# Substitutions in a minibinder against the thioesterase THEM4

The target was the acyl-coenzyme A thioesterase THEM4 from Actinomycetes: MSGYLVDDATPDEIEAERATYAPLAEATRLLADLSIRTRVPPADAALAREHLDAAIALLGKDVDDESYGVRHSRAGITRAWGNAVVGIRNPVAPPLAIVHHDDRVSAEFELSAAYEGPPSLVHGGVSALILDQLLGEAAAAAGKPGMTGTLTVRYRRATPLGALRGEARVDRVDGIKTYAVGHIADAEGVCVEAEGVFILPRWARSEQAAPTKFE

The starting design was a 69-residue minibinder: MKQLVRDLLALSEEAERNPEDPTLPERGADLRRPYPAGDDKKVNSNAGYLFQVFQARLNAARAAARRAQ

Here is the predicted structure of the unmutated complex.
Amino acid sequence: MSGYLVDDATPDEIEAERATYAPLAEATRLLADLSIRTRVPPADAALAREHLDAAIALLGKDVDDESYGVRHSRAGITRAWGNAVVGIRNPVAPPLAIVHHDDRVSAEFELSAAYEGPPSLVHGGVSALILDQLLGEAAAAAGKPGMTGTLTVRYRRATPLGALRGEARVDRVDGIKTYAVGHIADAEGVCVEAEGVFILPRWARSEQAAPTKFE
Amino acid sequence: MKQLVRDLLALSEEAERNPEDPTLPERGADLRRPYPAGDDKKVNSNAGYLFQVFQARLNAARAAARRAQ
């Protein structure tokens, strides 16, 4: 099982990995959109498939048995490169590049035909996936990281495919619960809103904090 | 594991009091080091998660200190 790892990867090693595999993921994202929208003749589609079979065989020669997980270097660089929203090695991710502000996080991103739900609109589940990540990032940025306990999504109007932006921030902290809020918007304004509650799992909190604190 | 929770919590509180101490990142990584992978992947992952919590608190505290200047 993969997990949360601390490793000794140097900045140069991390950059070498990025330079090698991030462009591959980007090409794969473009391929996914083209596969949906292409109108090439059957002969060209067949040839493209032959190239894809060769690429799959090449990439499959040596693979990890487990998912990428989350990797923290001792230098403080965090890689969640297999993540479905922010993962630069994951073609399923848009990906979002999270921008940190003093009081919120944001991202500008584009959703291609690969994310369609209703015709020409973003699938509501994709919006929820993105918002879950954004709200969690906001909680972590505020020093209140946790796992999602609840996510409430309100679909205010249809979210078109294409250029979008997201924002999230901590709304309040109530004991062990951090409440984050956020939205996805297009050029016309907010499309989808969310509220989430984030909580550290019990094992990650000191069960004896009060007694240990006074002993 | 209980000891790691206590130690990283204490270090996180120290980070919130003195976020600019340059020793904090390595001290956090060093607390986690006795829990390397070997065959117990769950223990290793839990230690990594606790380190992630520490990093988030340190980073937030450092950001707050910069805003206060």

Effects on binding were inferred from computed models of the complex, so neither structures nor outcomes were measured.

The site on the target included a strand carrying Tyr4 and Val6, a polar stretch around His72 and Arg74, and a largely nonpolar surface including Ala142, Pro145, Leu200 and Trp203. Binder helix 3 lay across the site, with helix 2 beside target Val6 and Arg74.

Each step was compared with its parent, the best design up to that point. All substitutions were in the binder.

## Step 1: Leu9→Asp and Pro36→Gln

With Leu9→Asp and Pro36→Gln, predicted affinity fell far below the parent's. Leu9, in helix 1, had grazed target Ser206, while Pro36, in helix 2, had no stable partner. The variant could not be placed reliably, so no contacts could explain the loss.

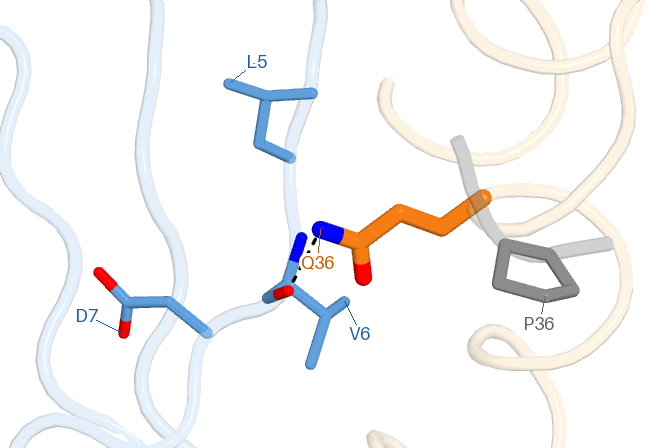
Pro36→Gln near target Leu5, Val6 and Asp7, with the old side chain gray, the new one orange and target residues blue. The close-ups each come from a single predicted structure, whose polar contacts are dashed; the text counts only contacts that most of the models share.

## Step 2: Arg32→Val and Pro36→Gln

The effect of Arg32→Val and Pro36→Gln was a large improvement in modelled binding. Val32 only brushed target Val6, against which arginine had rested. Gln36, however, hydrogen-bonded to the backbone of target Tyr4 and Val6 and packed against Leu5.

An amide can donate and accept hydrogen bonds along a strand edge, which proline's ring cannot. This plausibly helped, although Gln36 had not been enough in step 1. The variant became the parent.

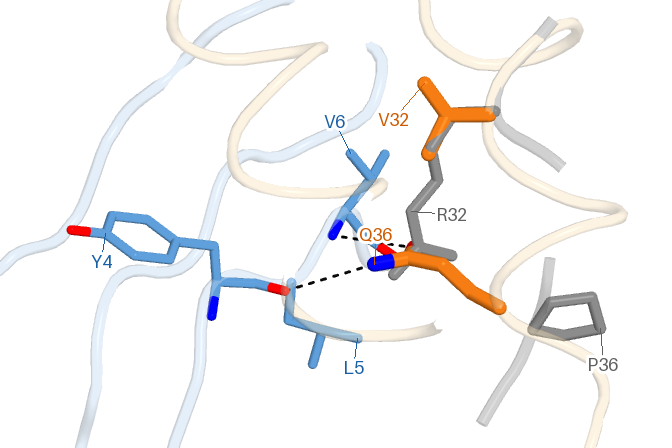
Pro36→Gln and Arg32→Val beside target Tyr4, Leu5 and Val6.

## Step 3: Asp30→Tyr and Ala60→Leu

The binder bearing Asp30→Tyr and Ala60→Leu was predicted to bind less tightly than the parent. In helix 2, Tyr30 gave up the salt bridge to target Arg74 and found no replacement. In helix 3, Leu60 lay against target Ala142, as alanine had. The missing charge pair seemed the likelier cost.

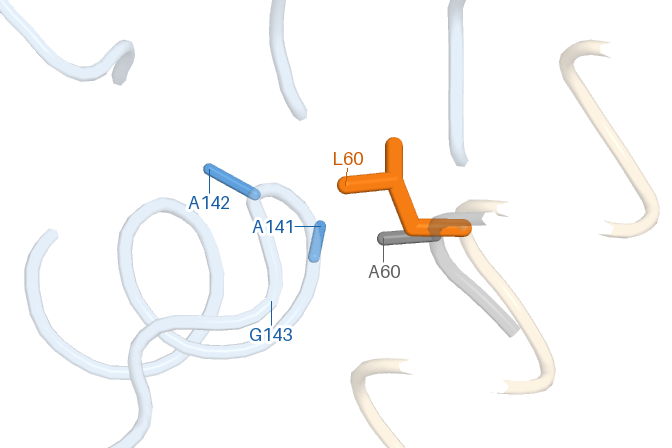
Ala60→Leu beside target Ala141, Ala142 and Gly143.

## Step 4: Asn46→Met and Tyr49→Val

Asn46→Met with Tyr49→Val gave a large loss of predicted affinity. Tyr49, in helix 3, had nestled among target Tyr4, Met147, Leu200, Pro201, Trp203 and Ala204. Valine reached only Tyr4 and Pro201, probably being too short to fill the ring's place. Met46 also lost asparagine's contact with target Trp203.

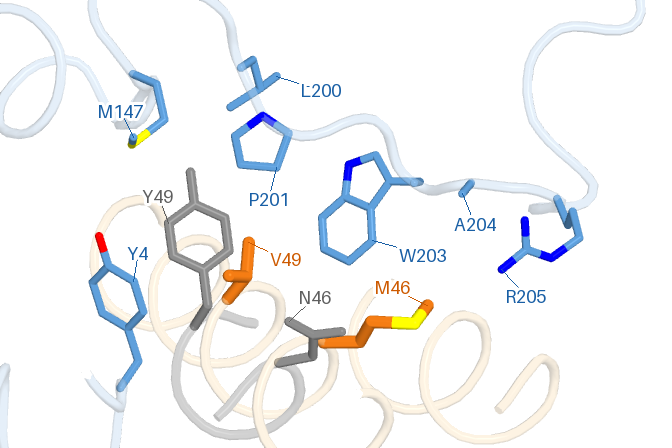
Tyr49→Val and Asn46→Met among target residues including Tyr4, Met147, Pro201 and Trp203.

## Step 5: Ser45→Leu, Asn46→Trp and Tyr49→Trp

Together, Ser45→Leu, Asn46→Trp and Tyr49→Trp sharply lowered predicted affinity. Leu45 touched target Tyr4 but lacked the hydroxyl that had bonded to its backbone. Trp46 kept target Trp203 and added Phe214, while Trp49 gained target Gly146 but lost Leu200 and Ala204. Extra bulk on helix 3 apparently could not replace the original fit.

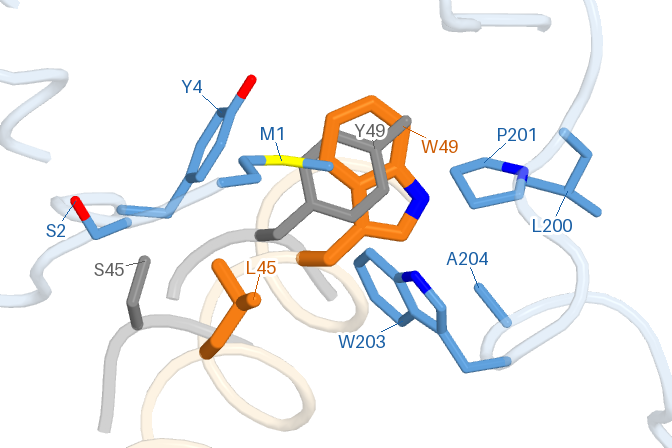
Tyr49→Trp and Ser45→Leu among target residues including Tyr4, Leu200, Trp203 and Ala204.

## Step 6: Pro25→Met, Ser45→Met and Arg57→Thr

Against the parent, Pro25→Met, Ser45→Met and Arg57→Thr were computed to be far worse. Met25, in helix 2, turned a glancing contact into packing against target Ala75 and Gly76. Thr57, like the arginine, hardly reached target Gly143. Met45 traded the hydrogen bond to the backbone of target Tyr4 for simple packing, again suggesting a need for serine's small polar side chain.

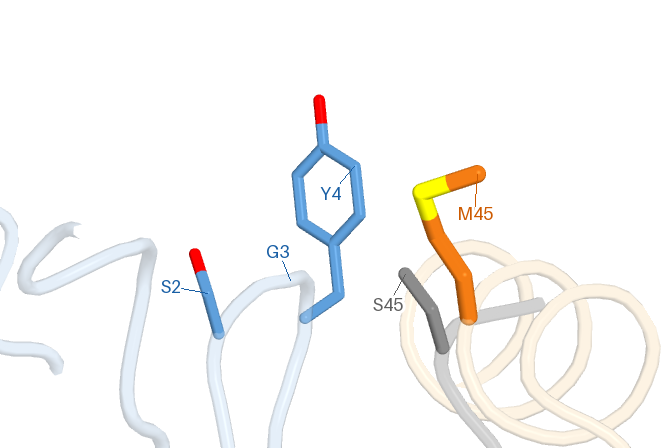
Ser45→Met beside target Ser2, Gly3 and Tyr4.

## Step 7: Lys2→Val, Tyr49→Met and Leu50→Met

With Lys2→Val, Tyr49→Met and Leu50→Met, expected affinity was greatly lowered. Val2, in helix 1, lost lysine's contact with target Ala209. Met49 retained only target Tyr4, and Met50 kept target Trp203 but exchanged Ala204 for Phe214. The binder also moved on the target, consistent with the Tyr49 ring having helped to anchor it.

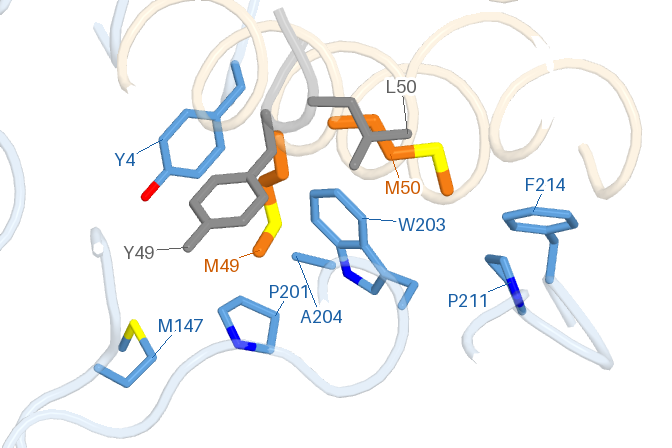
Tyr49→Met and Leu50→Met among target residues including Tyr4, Trp203, Ala204 and Phe214.

## Step 8: Ala29→Leu, Asn46→Glu and Arg67→Asp

The effect of Ala29→Leu, Asn46→Glu and Arg67→Asp was much weaker modelled binding. Leu29, in helix 2, reached target Val6 as well as Arg74. Glu46 stayed against target Trp203, placing a charge by the ring. Arg67, late in helix 3, had bonded to the backbone of target Asp102, whereas Asp67 set one carboxylate near another. Either new charge could have been costly.

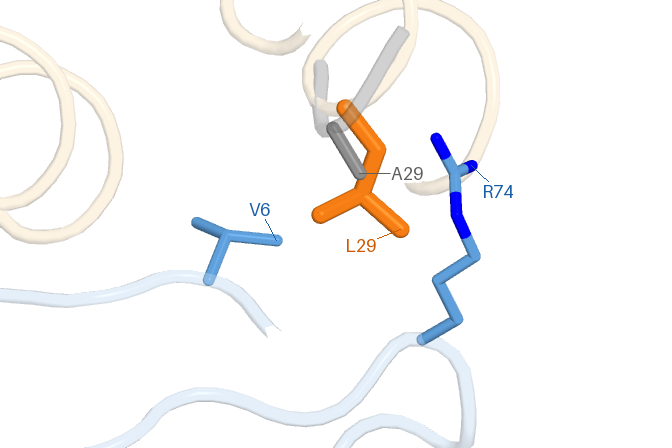
Ala29→Leu beside target Val6 and Arg74.

## Step 9: Val5→Glu and Ser45→Met

Val5→Glu with Ser45→Met gave a steep loss of predicted affinity. Val5, in helix 1, had rested against target Ser206, and Ser45 had bonded to the backbone of target Tyr4. No dependable binding arrangement emerged, so the cause remained uncertain, though methionine's side chain could not have donated that bond.

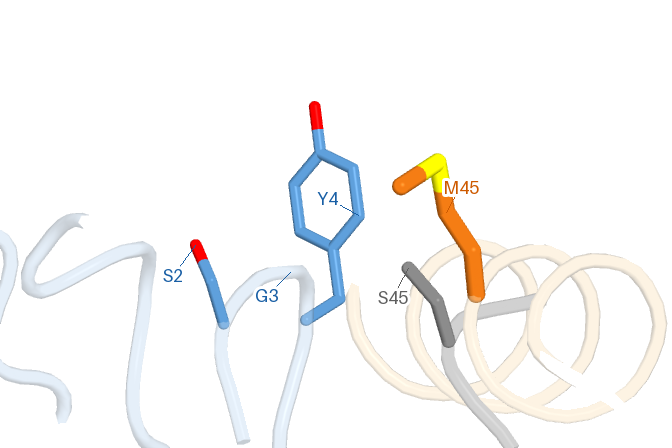
Ser45→Met near target Ser2, Gly3 and Tyr4.

## Step 10: Ala56→Gly and Ala60→Glu

Together, Ala56→Gly and Ala60→Glu greatly lowered predicted affinity. Ala56 had fitted against target Ala140 and Pro145, but glycine only skimmed the surface and may also have loosened helix 3. Glu60 still touched target Ala142, a nonpolar partner with little to offer a carboxylate.

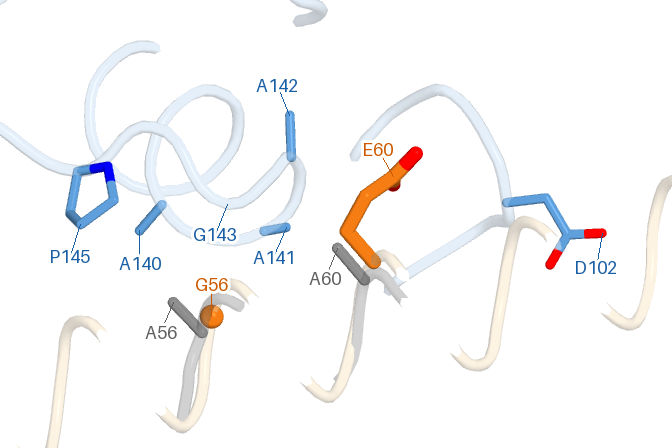
Ala56→Gly and Ala60→Glu among target residues including Ala140, Ala142 and Pro145.

## Step 11: Arg33→Gln and Asn44→Arg

Against the parent, Arg33→Gln and Asn44→Arg were computed to be better. Arg33, in helix 2, had formed a salt bridge with target Asp8 but also sat near the positive target Arg74. Gln33 made no lasting contact. In helix 3, Arg44 lay against target Met1, where asparagine had only grazed Tyr4.

Relief of repulsion, the new packing or both may have helped. This variant became the parent.

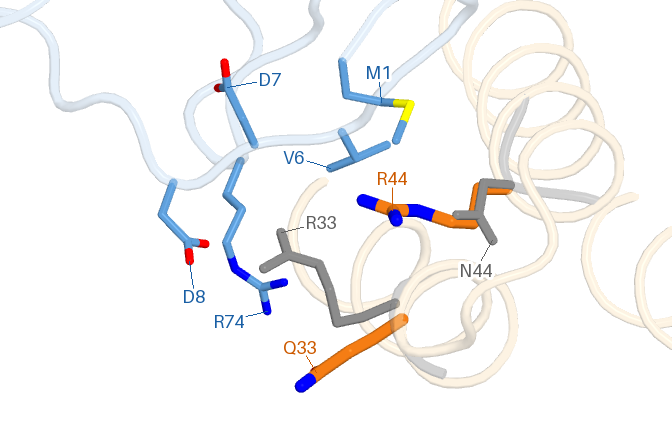
Arg33→Gln and Asn44→Arg with target residues including Met1, Asp8 and Arg74.

## Step 12: Gln36→Tyr, Asn46→Arg and Phe51→Tyr

With Gln36→Tyr, Asn46→Arg and Phe51→Tyr, predicted affinity was about unchanged. Tyr36 kept a hydrogen bond to the backbone of target Val6, Arg46 stayed against target Trp203, and Tyr51 preserved the aromatic packing of helix 3 against target Val6 and His72. Gains along helix 2 may have offset the hydrogen bonds lost by binder Gln55. The parent was retained.

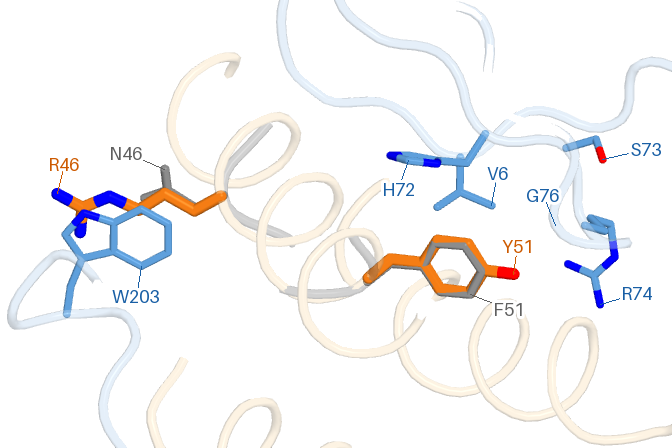
Phe51→Tyr and Asn46→Arg with target residues including Val6, His72 and Trp203.

## Step 13: Asp30→Pro, Lys41→Gln and Ala56→Gly

The effect of Asp30→Pro, Lys41→Gln and Ala56→Gly was a large reduction in modelled binding. Pro30 lost the salt bridge to target Arg74, and Gln41, in helix 3, lost the one to target Glu66. Gly56 again gave up close packing with target Ala140 and Pro145. Proline and glycine both tend to destabilize helices, which may have compounded the losses.

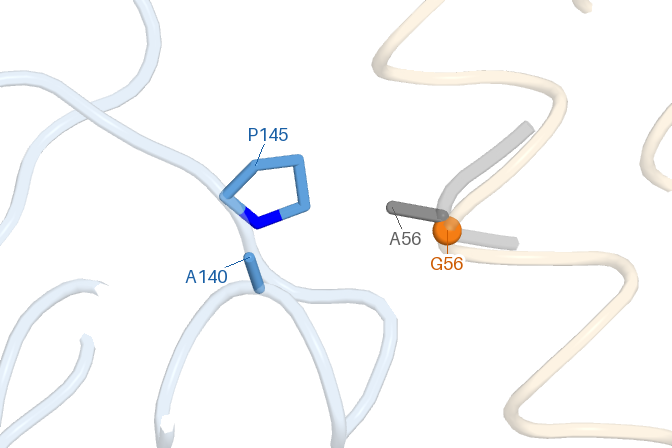
Ala56→Gly beside target Ala140 and Pro145.

## Step 14: Gln36→Tyr and Gln52→Tyr

The binder bearing Gln36→Tyr and Gln52→Tyr was predicted to bind less tightly than the parent. Tyr36 bonded to the backbone of target Tyr4 as well as Val6. Tyr52, in helix 3, reached target Pro145 but lost glutamine's packing with Tyr4 and its hydrogen bond to His72. Since Tyr36 had appeared tolerable in step 12, position 52 was the likelier cause.

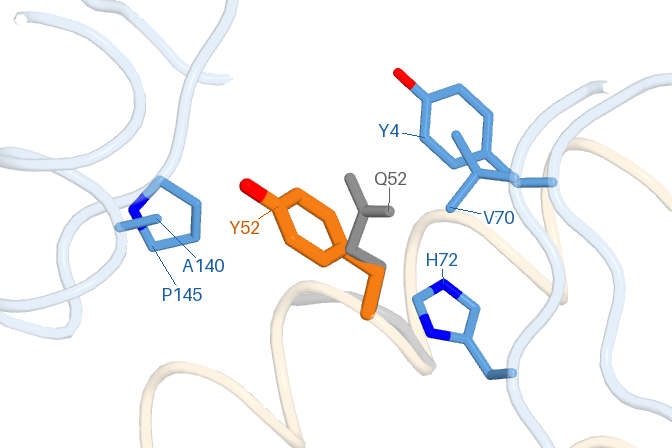
Gln52→Tyr among target Tyr4, Val70, His72, Ala140 and Pro145.

## Step 15: Ala56→Leu and Arg67→Glu

Ala56→Leu with Arg67→Glu gave a loss of predicted affinity. Leu56 kept target Ala140 and Pro145, but binder Val53 and Ala60 lost contact with target Leu200 and Ala142, respectively, as though leucine propped the helix away. Glu67, like Asp67 earlier, replaced a hydrogen bond to target Asp102 with probable repulsion.

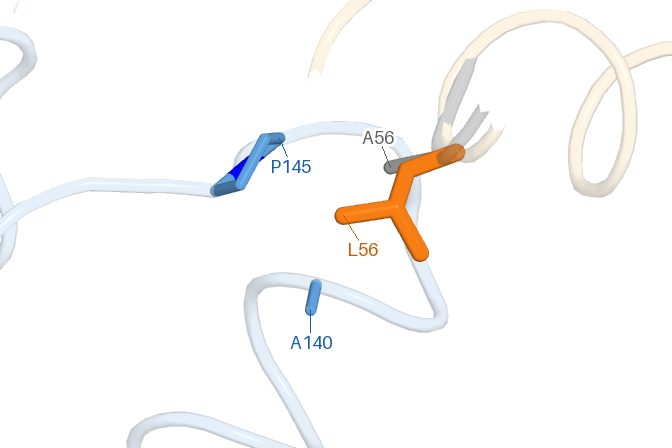
Ala56→Leu beside target Ala140 and Pro145.

## Step 16: Lys2→Leu, Asp30→Asn and Ala60→Ser

Against the parent, Lys2→Leu, Asp30→Asn and Ala60→Ser were computed to be far worse. Lys2 and Asp30 had formed salt bridges with target Glu207 and Arg74, respectively, and Ala60 had touched target Ala142. Removing the charges may have mattered, but the variant's placement was too uncertain to tell.

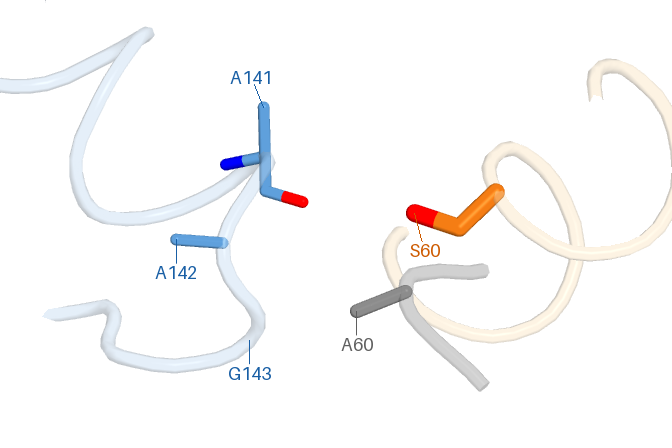
Ala60→Ser, with the variant overlaid on the parent's pose, beside target Ala141, Ala142 and Gly143.

## Step 17: Leu9→Asp, Arg44→Gly and Gln55→Leu

With Leu9→Asp, Arg44→Gly and Gln55→Leu, predicted affinity rose. Asp9 settled against target Ser206, which leucine had only grazed, while Gly44 largely gave up target Met1. In helix 3, Leu55 exchanged hydrogen bonds to target His72 and Thr78 for packing against His72 and Gly76.

Leucine may have covered this surface without the cost of stripping water from an amide, although no substitution was isolated. Leu9→Asp had also been part of the large loss in step 1, suggesting that its context mattered. All three substitutions were carried forward.

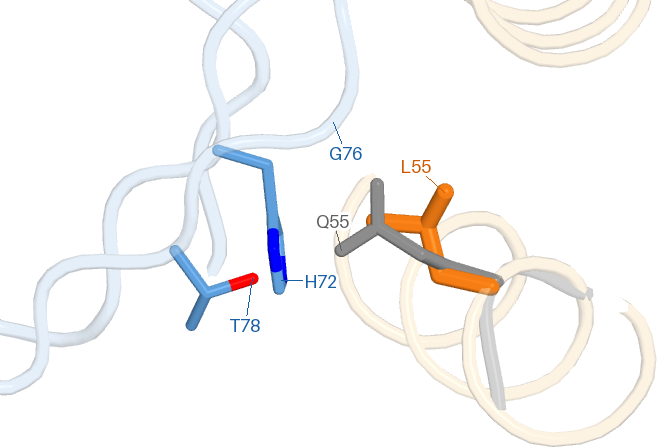
Gln55→Leu beside target His72, Gly76 and Thr78.

## Step 18: Ala29→Val and Gln36→Phe

The effect of Ala29→Val and Gln36→Phe was weaker modelled binding. Val29 added contact with target Val6, while nearby binder Glu26 traded its backbone hydrogen bond with target Arg74 for a salt bridge. Phe36 kept the packing against target Leu5 and Val6 but lost the bonds to the strand's backbone. Unlike glutamine or tyrosine, it had no polar group to offer, which plausibly contributed.

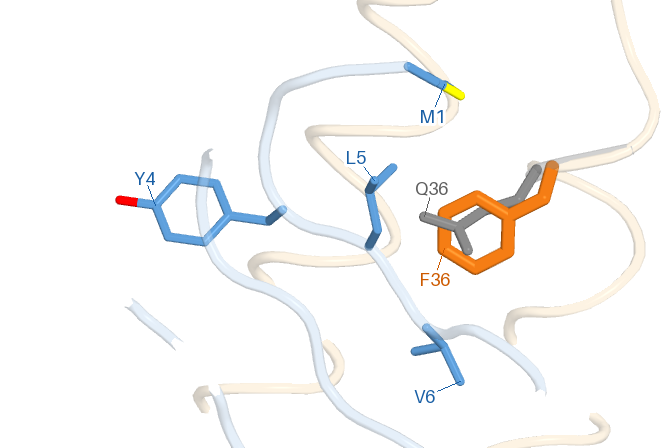
Gln36→Phe beside target Met1, Tyr4, Leu5 and Val6.

## The resulting design

The best design was the variant from step 17: MKQLVRDLDALSEEAERNPEDPTLPERGADLVQPYQAGDDKKVGSNAGYLFQVFLARLNAARAAARRAQ

It differed from the start by Leu9→Asp, Arg32→Val, Arg33→Gln, Pro36→Gln, Asn44→Gly and Gln55→Leu. Its interface was modelled with confidence, and its predicted binding was far better than the starting design's.

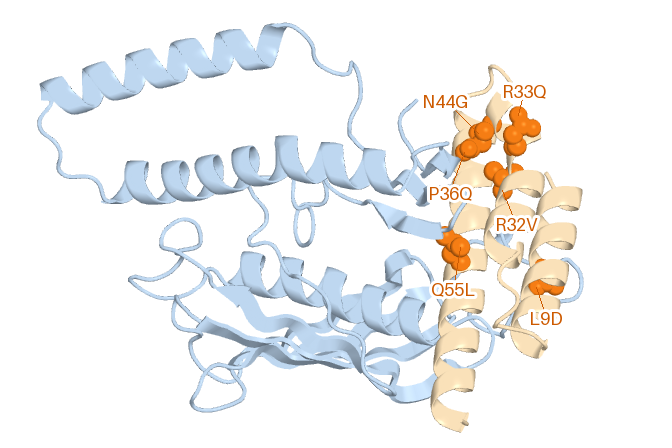
The whole final complex, with the target pale blue, the binder pale orange and side chains that differ from the start as orange spheres.

## What this target wants from a binder

Because substitutions came in groups, these preferences were inferences. On binder helix 3, the predictions favored tyrosine at 49 in the hydrophobic patch between target Tyr4 and Trp203, flanked by nonpolar Leu50 and Val53. They favored alanine at 56 and 60, and, around target His72, an aromatic ring at 51, glutamine at 52 and leucine at 55.

Along the target's Tyr4 to Val6 strand, they favored side chains that hydrogen-bond to backbone: serine at 45 and glutamine at 36, where tyrosine also seemed tolerable. At the rim, they favored complementary charges, with binder Asp30, Lys41 and Arg67 facing target Arg74, Glu66 and Asp102, respectively, and possibly a neutral residue at 33.

The predictions argued against replacing Tyr49, putting a large nonpolar residue at 45, shrinking or enlarging Ala56, removing the charge at 30, or placing an acid at 67.